Designing a minibinder for a DUF1652 domain-containing protein

The binder covers a strand, its adjoining loop and a long helical face of the target, a DUF1652 domain-containing protein from Pseudomonadaceae.

The target sequence is: MKRSEHLTVTDIETVLNNSMRSVRSKCRVEADRTLTVQLNYQDEDFTVVGISRDQYRDVQSLRQLGRHLLEEIEATIIMSAMRNNTSLRAKAQAH

The starting binder has 74 residues, with an opening loop and two helices: SNPPGYRLDEPTLEFLISKTAELIEELREEYARAVEEGAPEEEVERIYNLIMMGREYLRDLLRRLEEVRRAAAQ

Folding the sequences together gives this model.
């Protein structure tokens, strides 16, 4: 396989981190070629498993994956931010 | 619109459920205070909607946790 057709784990982390501003990601490719992503938000870790190769093969697929991952935790993030800060609550609603 | 092909693991689902339940309880207390203190109707409605969103999310998380546990038992 040509190197230009593969994203490194670092490349994947960079794309996901750019897609999820307040969330940091660490990734590893498993022996079965699925991707495991550990998301960190405010010192809390969320682990996502079983991501198929077609979801992390290229930048476009990774951006779509990032949107789905944010949706998984979005309600908890918004509820926590709104509980702790009225201005964040107003800002989150405007989105 | 297509369902993603990944899964949240059991510890993540358990954490999200616990956190969501805690936040819903805090919002219920905030709702009660807002009503008692005569807050604007718009603010009371926003808190109520957040509670309802949280309950729907919690129900989905519980369903997904049951699925993960059932798969592990097989």
């Amino acid at each position: 396989m040509k190197r230009s057709e593969h994203l490194t784990v670092t490349d994947i982390e960079t794309v996901l981190n750019n897609s999820m501003r307040s969330v940091r990601s660490k990734c590893r490719v498993e022996a079965d070629r699925t991707l495991t992503v550990q998301l960190n938000y405010q010192d809390e870790d969320f682990t996502v498993v079983g991501i198929s190769r077609d979801q992390y093969r290229d930048v476009q697929s990774l951006r779509q994956l990032g949107r789905h991952l944010l949706e998984e935790i979005e309600a908890t993030i918004i509820m926590s931010a709104m509980r702790n800060n009225t201005s964040l609550r107003a800002k989150a609603q405007a989105h | 619109s297509n369902p993603p092909g990944y899964r949240l693991d059991e510890p993540t689902l358990e954490f999200l459920i616990s956190k969501t339940a805690e936040l819903i309880e805090e919002l219920r207390e905030e709702y009660a205070r807002a009503v008692e203190e005569g807050a604007p109707e718009e603010e009371v409605e926003r808190i109520y909607n957040l509670i309802m969103m949280g309950r729907e999310y919690l129900r989905d998380l519980l369903r997904r946790l049951e699925e993960v546990r059932r798969a592990a038992a097989q």

All structures and binding outcomes here are computational estimates, and none has been measured. Each design makes one or more swaps in the template, the best design so far, and is compared with it.

How do L8K, E26W and L27E rate as a change to binding? Harmful, by prediction, so the template stays. On the binder's first helix, Glu26 forms a salt bridge with target Arg83, which tryptophan cannot replace. Binder Leu8 only grazes the target, and Leu27 makes no steady contact. The variant has no reliable pose, and the blame cannot be assigned to one swap.

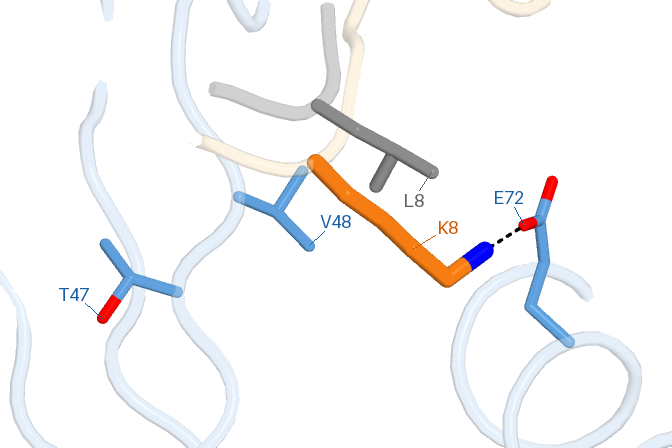
L8K is shown with the old side chain in gray, the new one in orange, and target Thr47, Val48 and Glu72 in blue. In every panel, a dashed line is a polar contact in that particular model; the discussion ignores those that don't recur across predictions.

Is L50F expected to enhance or reduce affinity? It is expected to do neither, and is not kept. On the binder's second helix, phenylalanine rests against target Met82 just as leucine does, so the larger ring seems to add little.

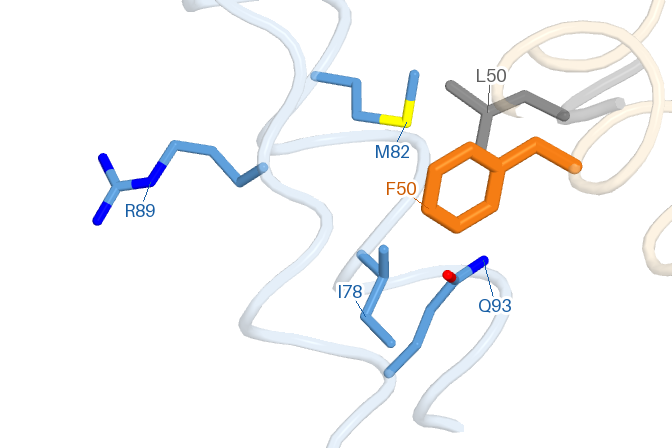
L50F is shown with target Ile78, Met82, Arg89 and Gln93.

Is the design with R7I, D9K and L16W a stronger binder? No, it is predicted to be far weaker. In the template, binder Arg7 and Asp9 pair backbone to backbone with target Val49 and Thr47, while binder Leu16 meets target Phe46. The new side chains may disturb that pairing or crowd Phe46, but no dependable pose emerges to show how.

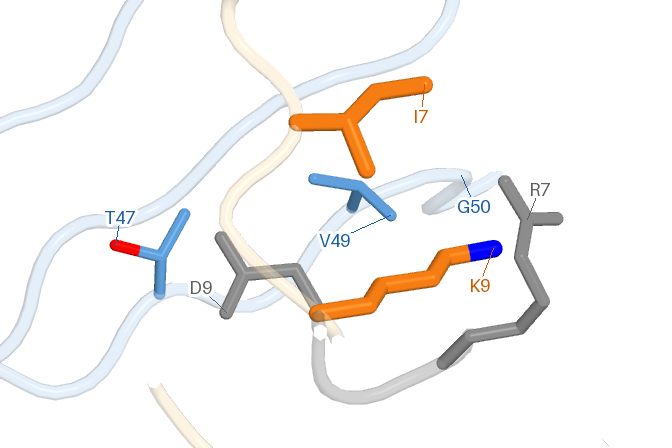
R7I and D9K are laid onto the template's pose beside target Thr47, Val49 and Gly50.

What does Y6N do to target engagement? The prediction is much weaker engagement. Tyr6, in the binder's loop, nestles among target Val48, Ile51, Leu65 and Leu69, and hydrogen-bonds to target Glu72 and the His68 backbone. Asparagine is probably too small and polar for this mostly hydrophobic pocket, and the variant cannot be placed with confidence.

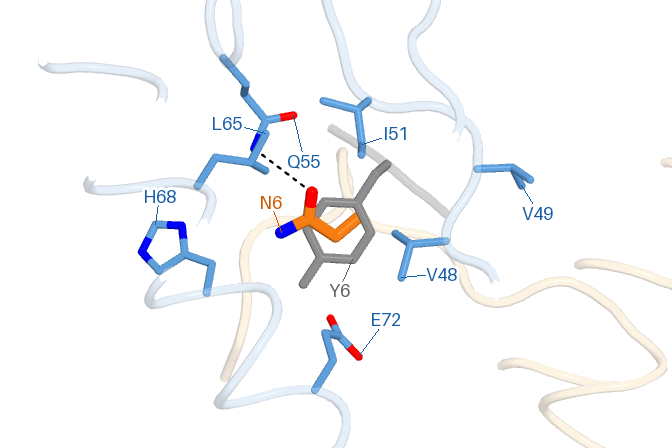
Y6N is shown with target Val48, Ile51, Leu65, His68 and Glu72.

How do R33Q, G54A and R64Q rate together? Most likely neutral in the model, and the template stays. Binder position 33 sheds a positive charge near target Arg83, while binder position 64 loses its salt bridge with target Glu72. Binder Ala54, like glycine, only brushes target Met79. The pose shifts, and binder Tyr6 loses contacts with target His68 and Glu72. Gains and losses may cancel.

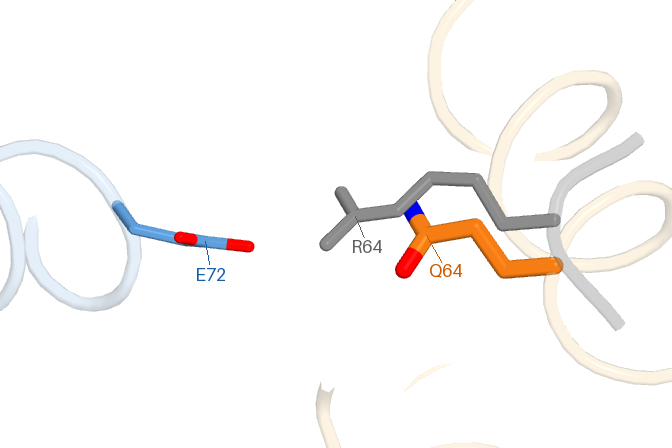
R64Q is shown with target Glu72.

Should R64L raise or lower affinity? It is expected to lower it sharply. Leucine cannot make the salt bridge from the binder's second helix to target Glu72, and no reliable pose remains. The glutamine design tolerates losing that bridge, so either polarity matters here or its companion swaps compensate.

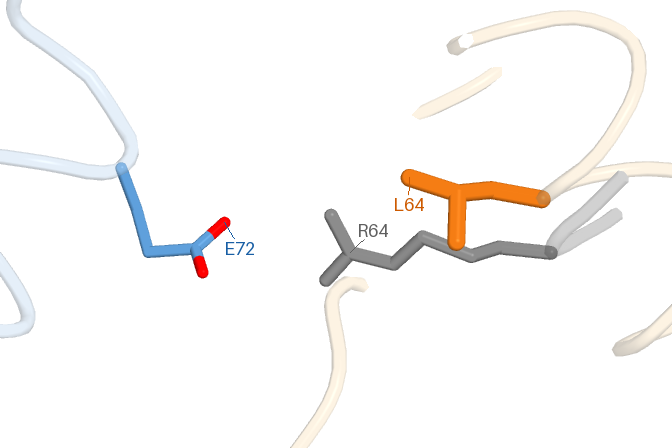
R64L is shown with target Glu72.

Do N2E, P4I and Y57F make a stronger binder? No, the computed binding is weaker. Binder Asn2 and Pro4 hardly reach the target, whereas Tyr57, on the second helix, leans on target Ala75 and hydrogen-bonds to the backbone of target Glu72. Losing the tyrosine hydroxyl or the proline's rigidity could matter, but the pose is uncertain and neither change is isolated.

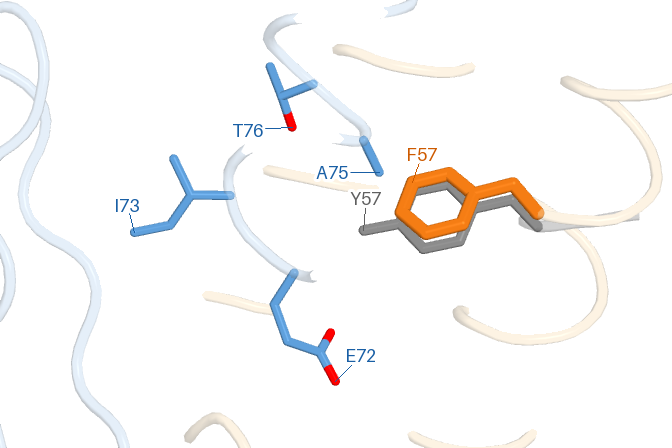
Y57F is shown with target Glu72, Ile73, Ala75 and Thr76.

What follows from Y6I for target engagement? Far weaker engagement is predicted, with no trustworthy pose. Isoleucine is hydrophobic, but lacks the tyrosine's reach toward target Leu65 and Leu69 and its hydrogen-bonding hydroxyl. Greasiness alone appears insufficient for this pocket.

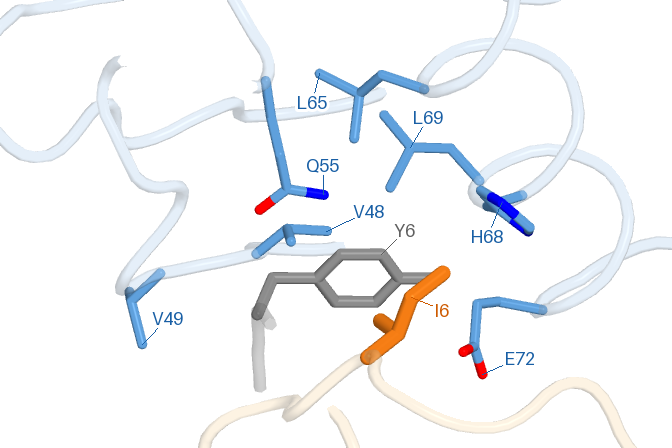
Y6I is laid onto the template's pose beside target Val48, Leu65, His68, Leu69 and Glu72.

How does L50N rate as a change to binding? Beneficial, by prediction, and this design becomes the template. Asparagine keeps leucine's contact with target Met82. Binder Asp9, Met53 and Tyr57 gain packing against target Val49, Met82 and Met79 respectively, though binder Tyr6 lets go of target Glu72 and binder Phe15 of target Phe46. The benefit may come from how the neighbouring residues settle.

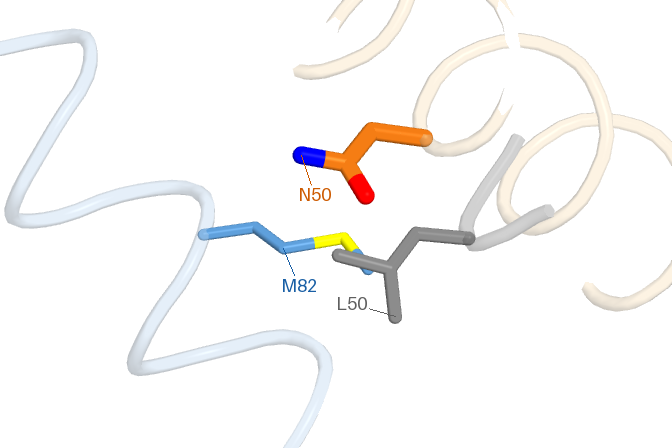
L50N is shown with target Met82.

Is Y6R likely to enhance or reduce affinity? It is expected to reduce it. Arginine still touches target Val48 and His68, and hydrogen-bonds to Gln55 and His68, but gives up the tyrosine's packing with target Ile51, Leu65 and Leu69. Polar bonds apparently do not repay the lost hydrophobic contact.

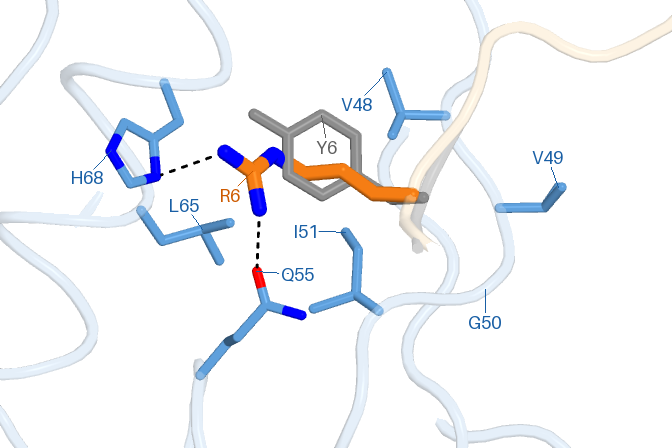
Y6R is shown with target Val48, Ile51, Gln55, Leu65 and His68.

Is the design with G5R, E43L and M53I a stronger binder? Yes, it is predicted to be far stronger, and all three swaps enter the template. In the binder's loop, Arg5 gains a backbone hydrogen bond to target Gln55, Pro4 meets target His68, and Tyr6 regains target Glu72 while leaving Ile51. On the second helix, Leu43 lies against target Thr86 and Leu88, where glutamate only skims Arg89, and binder Ile53 keeps the contact with target Met82. No single swap can claim the gain.

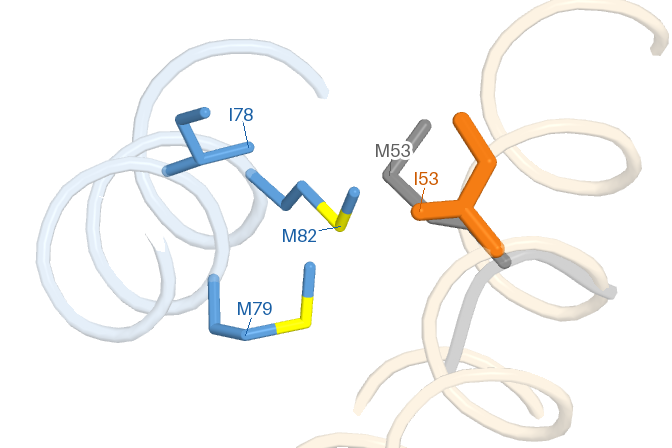
M53I is shown with target Ile78, Met79 and Met82.

What do L8Q, K19A and L23F mean for engagement? It is computed to be much weaker, with no dependable pose. On the binder's first helix, alanine removes the salt bridge from Lys19 to target Glu44, and phenylalanine may be too bulky where Leu23 fits against target Met79 and Arg83. Binder Leu8 makes only glancing contact, though its swap could also contribute.

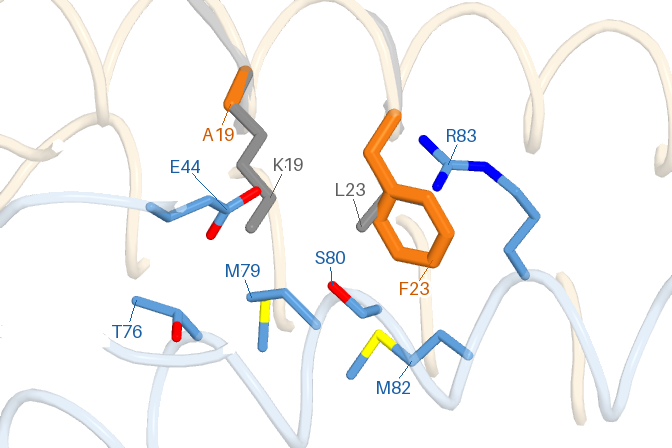
L23F and K19A are laid onto the template's pose beside target Glu44, Met79 and Arg83.

How do R5K, E30W and I47P rate together? Very harmful, the model suggests. Binder Lys5 keeps the backbone bond to target Gln55, but binder Trp30 trades a salt bridge with target Arg89 for contact with Thr86. Binder Pro47 still touches target Thr86, yet proline tends to distort helices. That could explain why binder Ile53 and Tyr57 lose target Met82 and Met79.

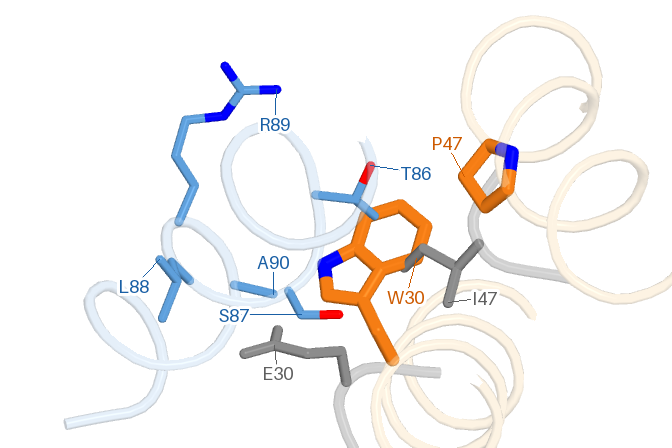
E30W and I47P are shown with target Thr86, Leu88 and Arg89.

Should G54A raise or lower affinity? It is expected to raise it, and the swap joins the template. Glycine just brushes target Met79, and alanine adds only a light touch on Met82, so contacts explain little. Alanine may instead steady the binder's second helix, an effect that the other swaps or the different template could mask in the earlier design carrying it.

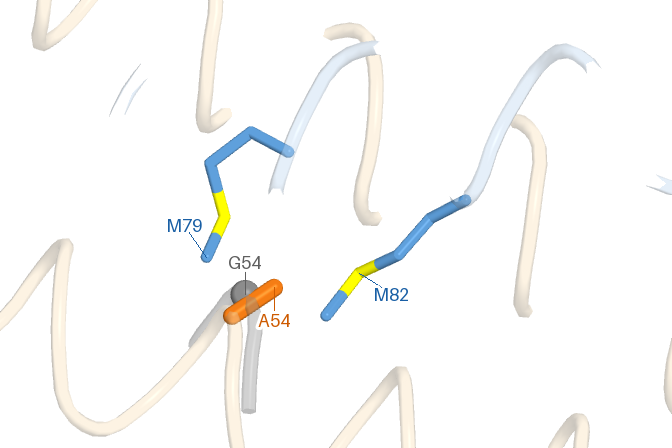
G54A is shown with target Met79 and Met82.

Is the R5P variant a stronger binder? No, its modelled binding is far weaker. The backbone bond to target Gln55 survives, but neighbouring binder Pro4 loses target Gln64, Leu65 and His68. Consecutive prolines may hold the loop in a shape that fits this helix poorly.

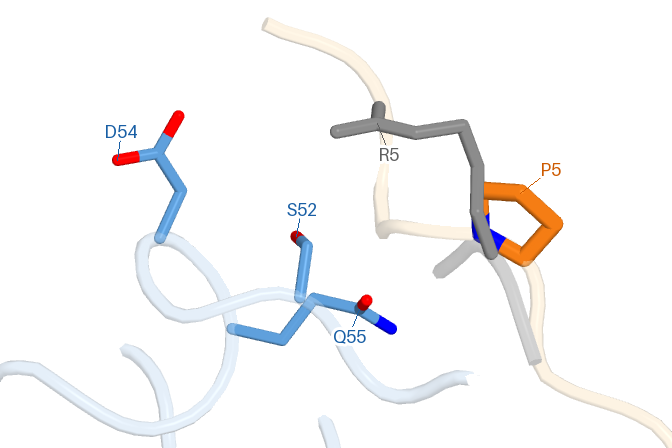
R5P is shown with target Ser52, Asp54 and Gln55.

What do R7Y, L16I and I53W do to engagement? Weaker engagement is predicted. Binder Tyr7 keeps the backbone pairing with target Val49 but loses the packing, and binder Ile16 still meets target Phe46. Binder Trp53 spreads beyond target Met82 to Ala75, Ile78 and Met79. Meanwhile binder Pro4 loses target Leu65 and binder Lys19 loses target Glu44, which may outweigh the broader contact.

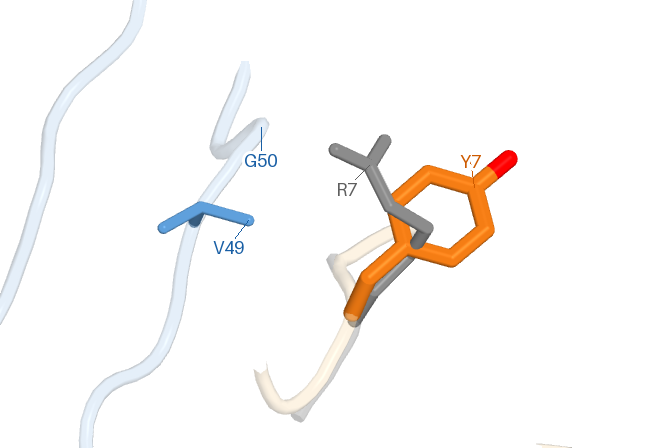
R7Y is shown with target Val49 and Gly50.

How does N50D rate as a change to binding? Harmful, according to the prediction. Aspartate still sits against target Met82, where a charge is probably less welcome than the neutral leucine, phenylalanine or asparagine. Elsewhere the changes are mixed: binder Glu30 gains a salt bridge with target Arg89, while binder Tyr6 loses target Leu65.

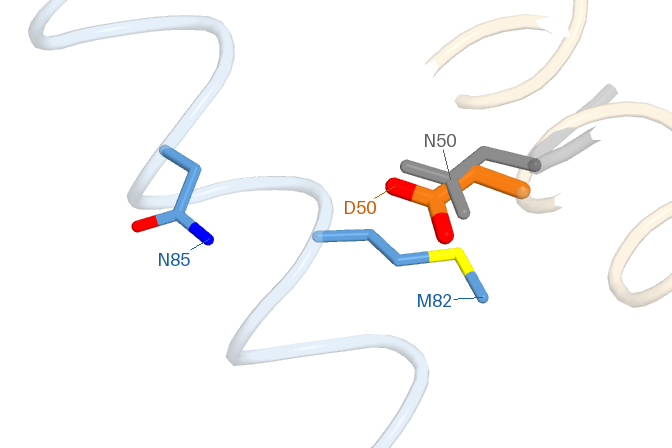
N50D is shown with target Met82 and Asn85.

Is R64E expected to enhance or reduce affinity? A large reduction is expected. The salt bridge with target Glu72 disappears, and the binder's new glutamate finds no steady partner. Repulsion between the two acids is a plausible cause.

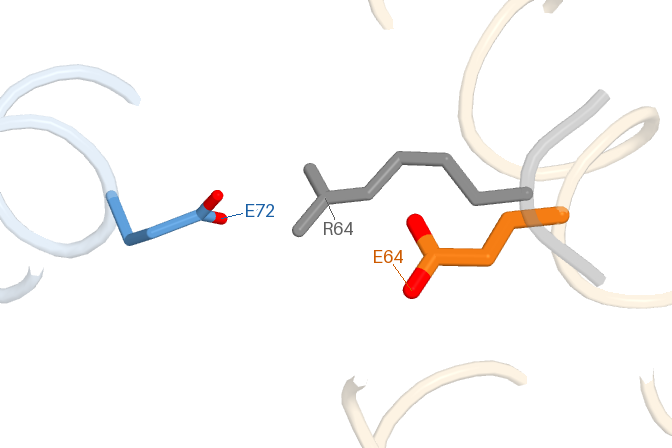
R64E is shown with target Glu72.

The best design overall carries G5R, E43L, L50N, M53I and G54A. Its modelled interface is confident, and it is predicted to bind far better than the start.

Its sequence is: SNPPRYRLDEPTLEFLISKTAELIEELREEYARAVEEGAPEELVERIYNNIMIAREYLRDLLRRLEEVRRAAAQ

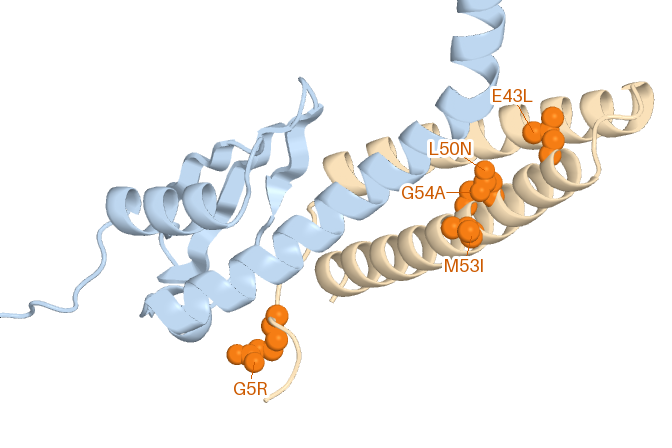
The final complex is shown with the target in pale blue, the binder in pale orange, and the side chains that differ from the start as orange spheres.

What, then, does this target want? In the binder's loop, the predictions favor tyrosine at position 6, reaching target Val48, Leu65, Leu69 and Glu72. They also favor keeping binder Pro4 and Arg5, and the backbone pairing of Arg7 and Asp9 with target Val49 and Thr47. On the first helix, they favor leucines at 16 and 23 against target Phe46 and Met79, with binder Lys19 and Glu26 opposite target Glu44 and Arg83, although these four are only tested in combined swaps.

On the second helix, the predictions favor neutral Asn50, Ile53, small Ala54 and Tyr57 around target Met79 and Met82, with binder Arg64 facing target Glu72. Binder Leu43, Ile53 and Arg5 are supported as a group. The predictions argue against replacing binder Tyr6, against proline at 5 and possibly 47, against an acid at 50, and against leucine or glutamate at 64.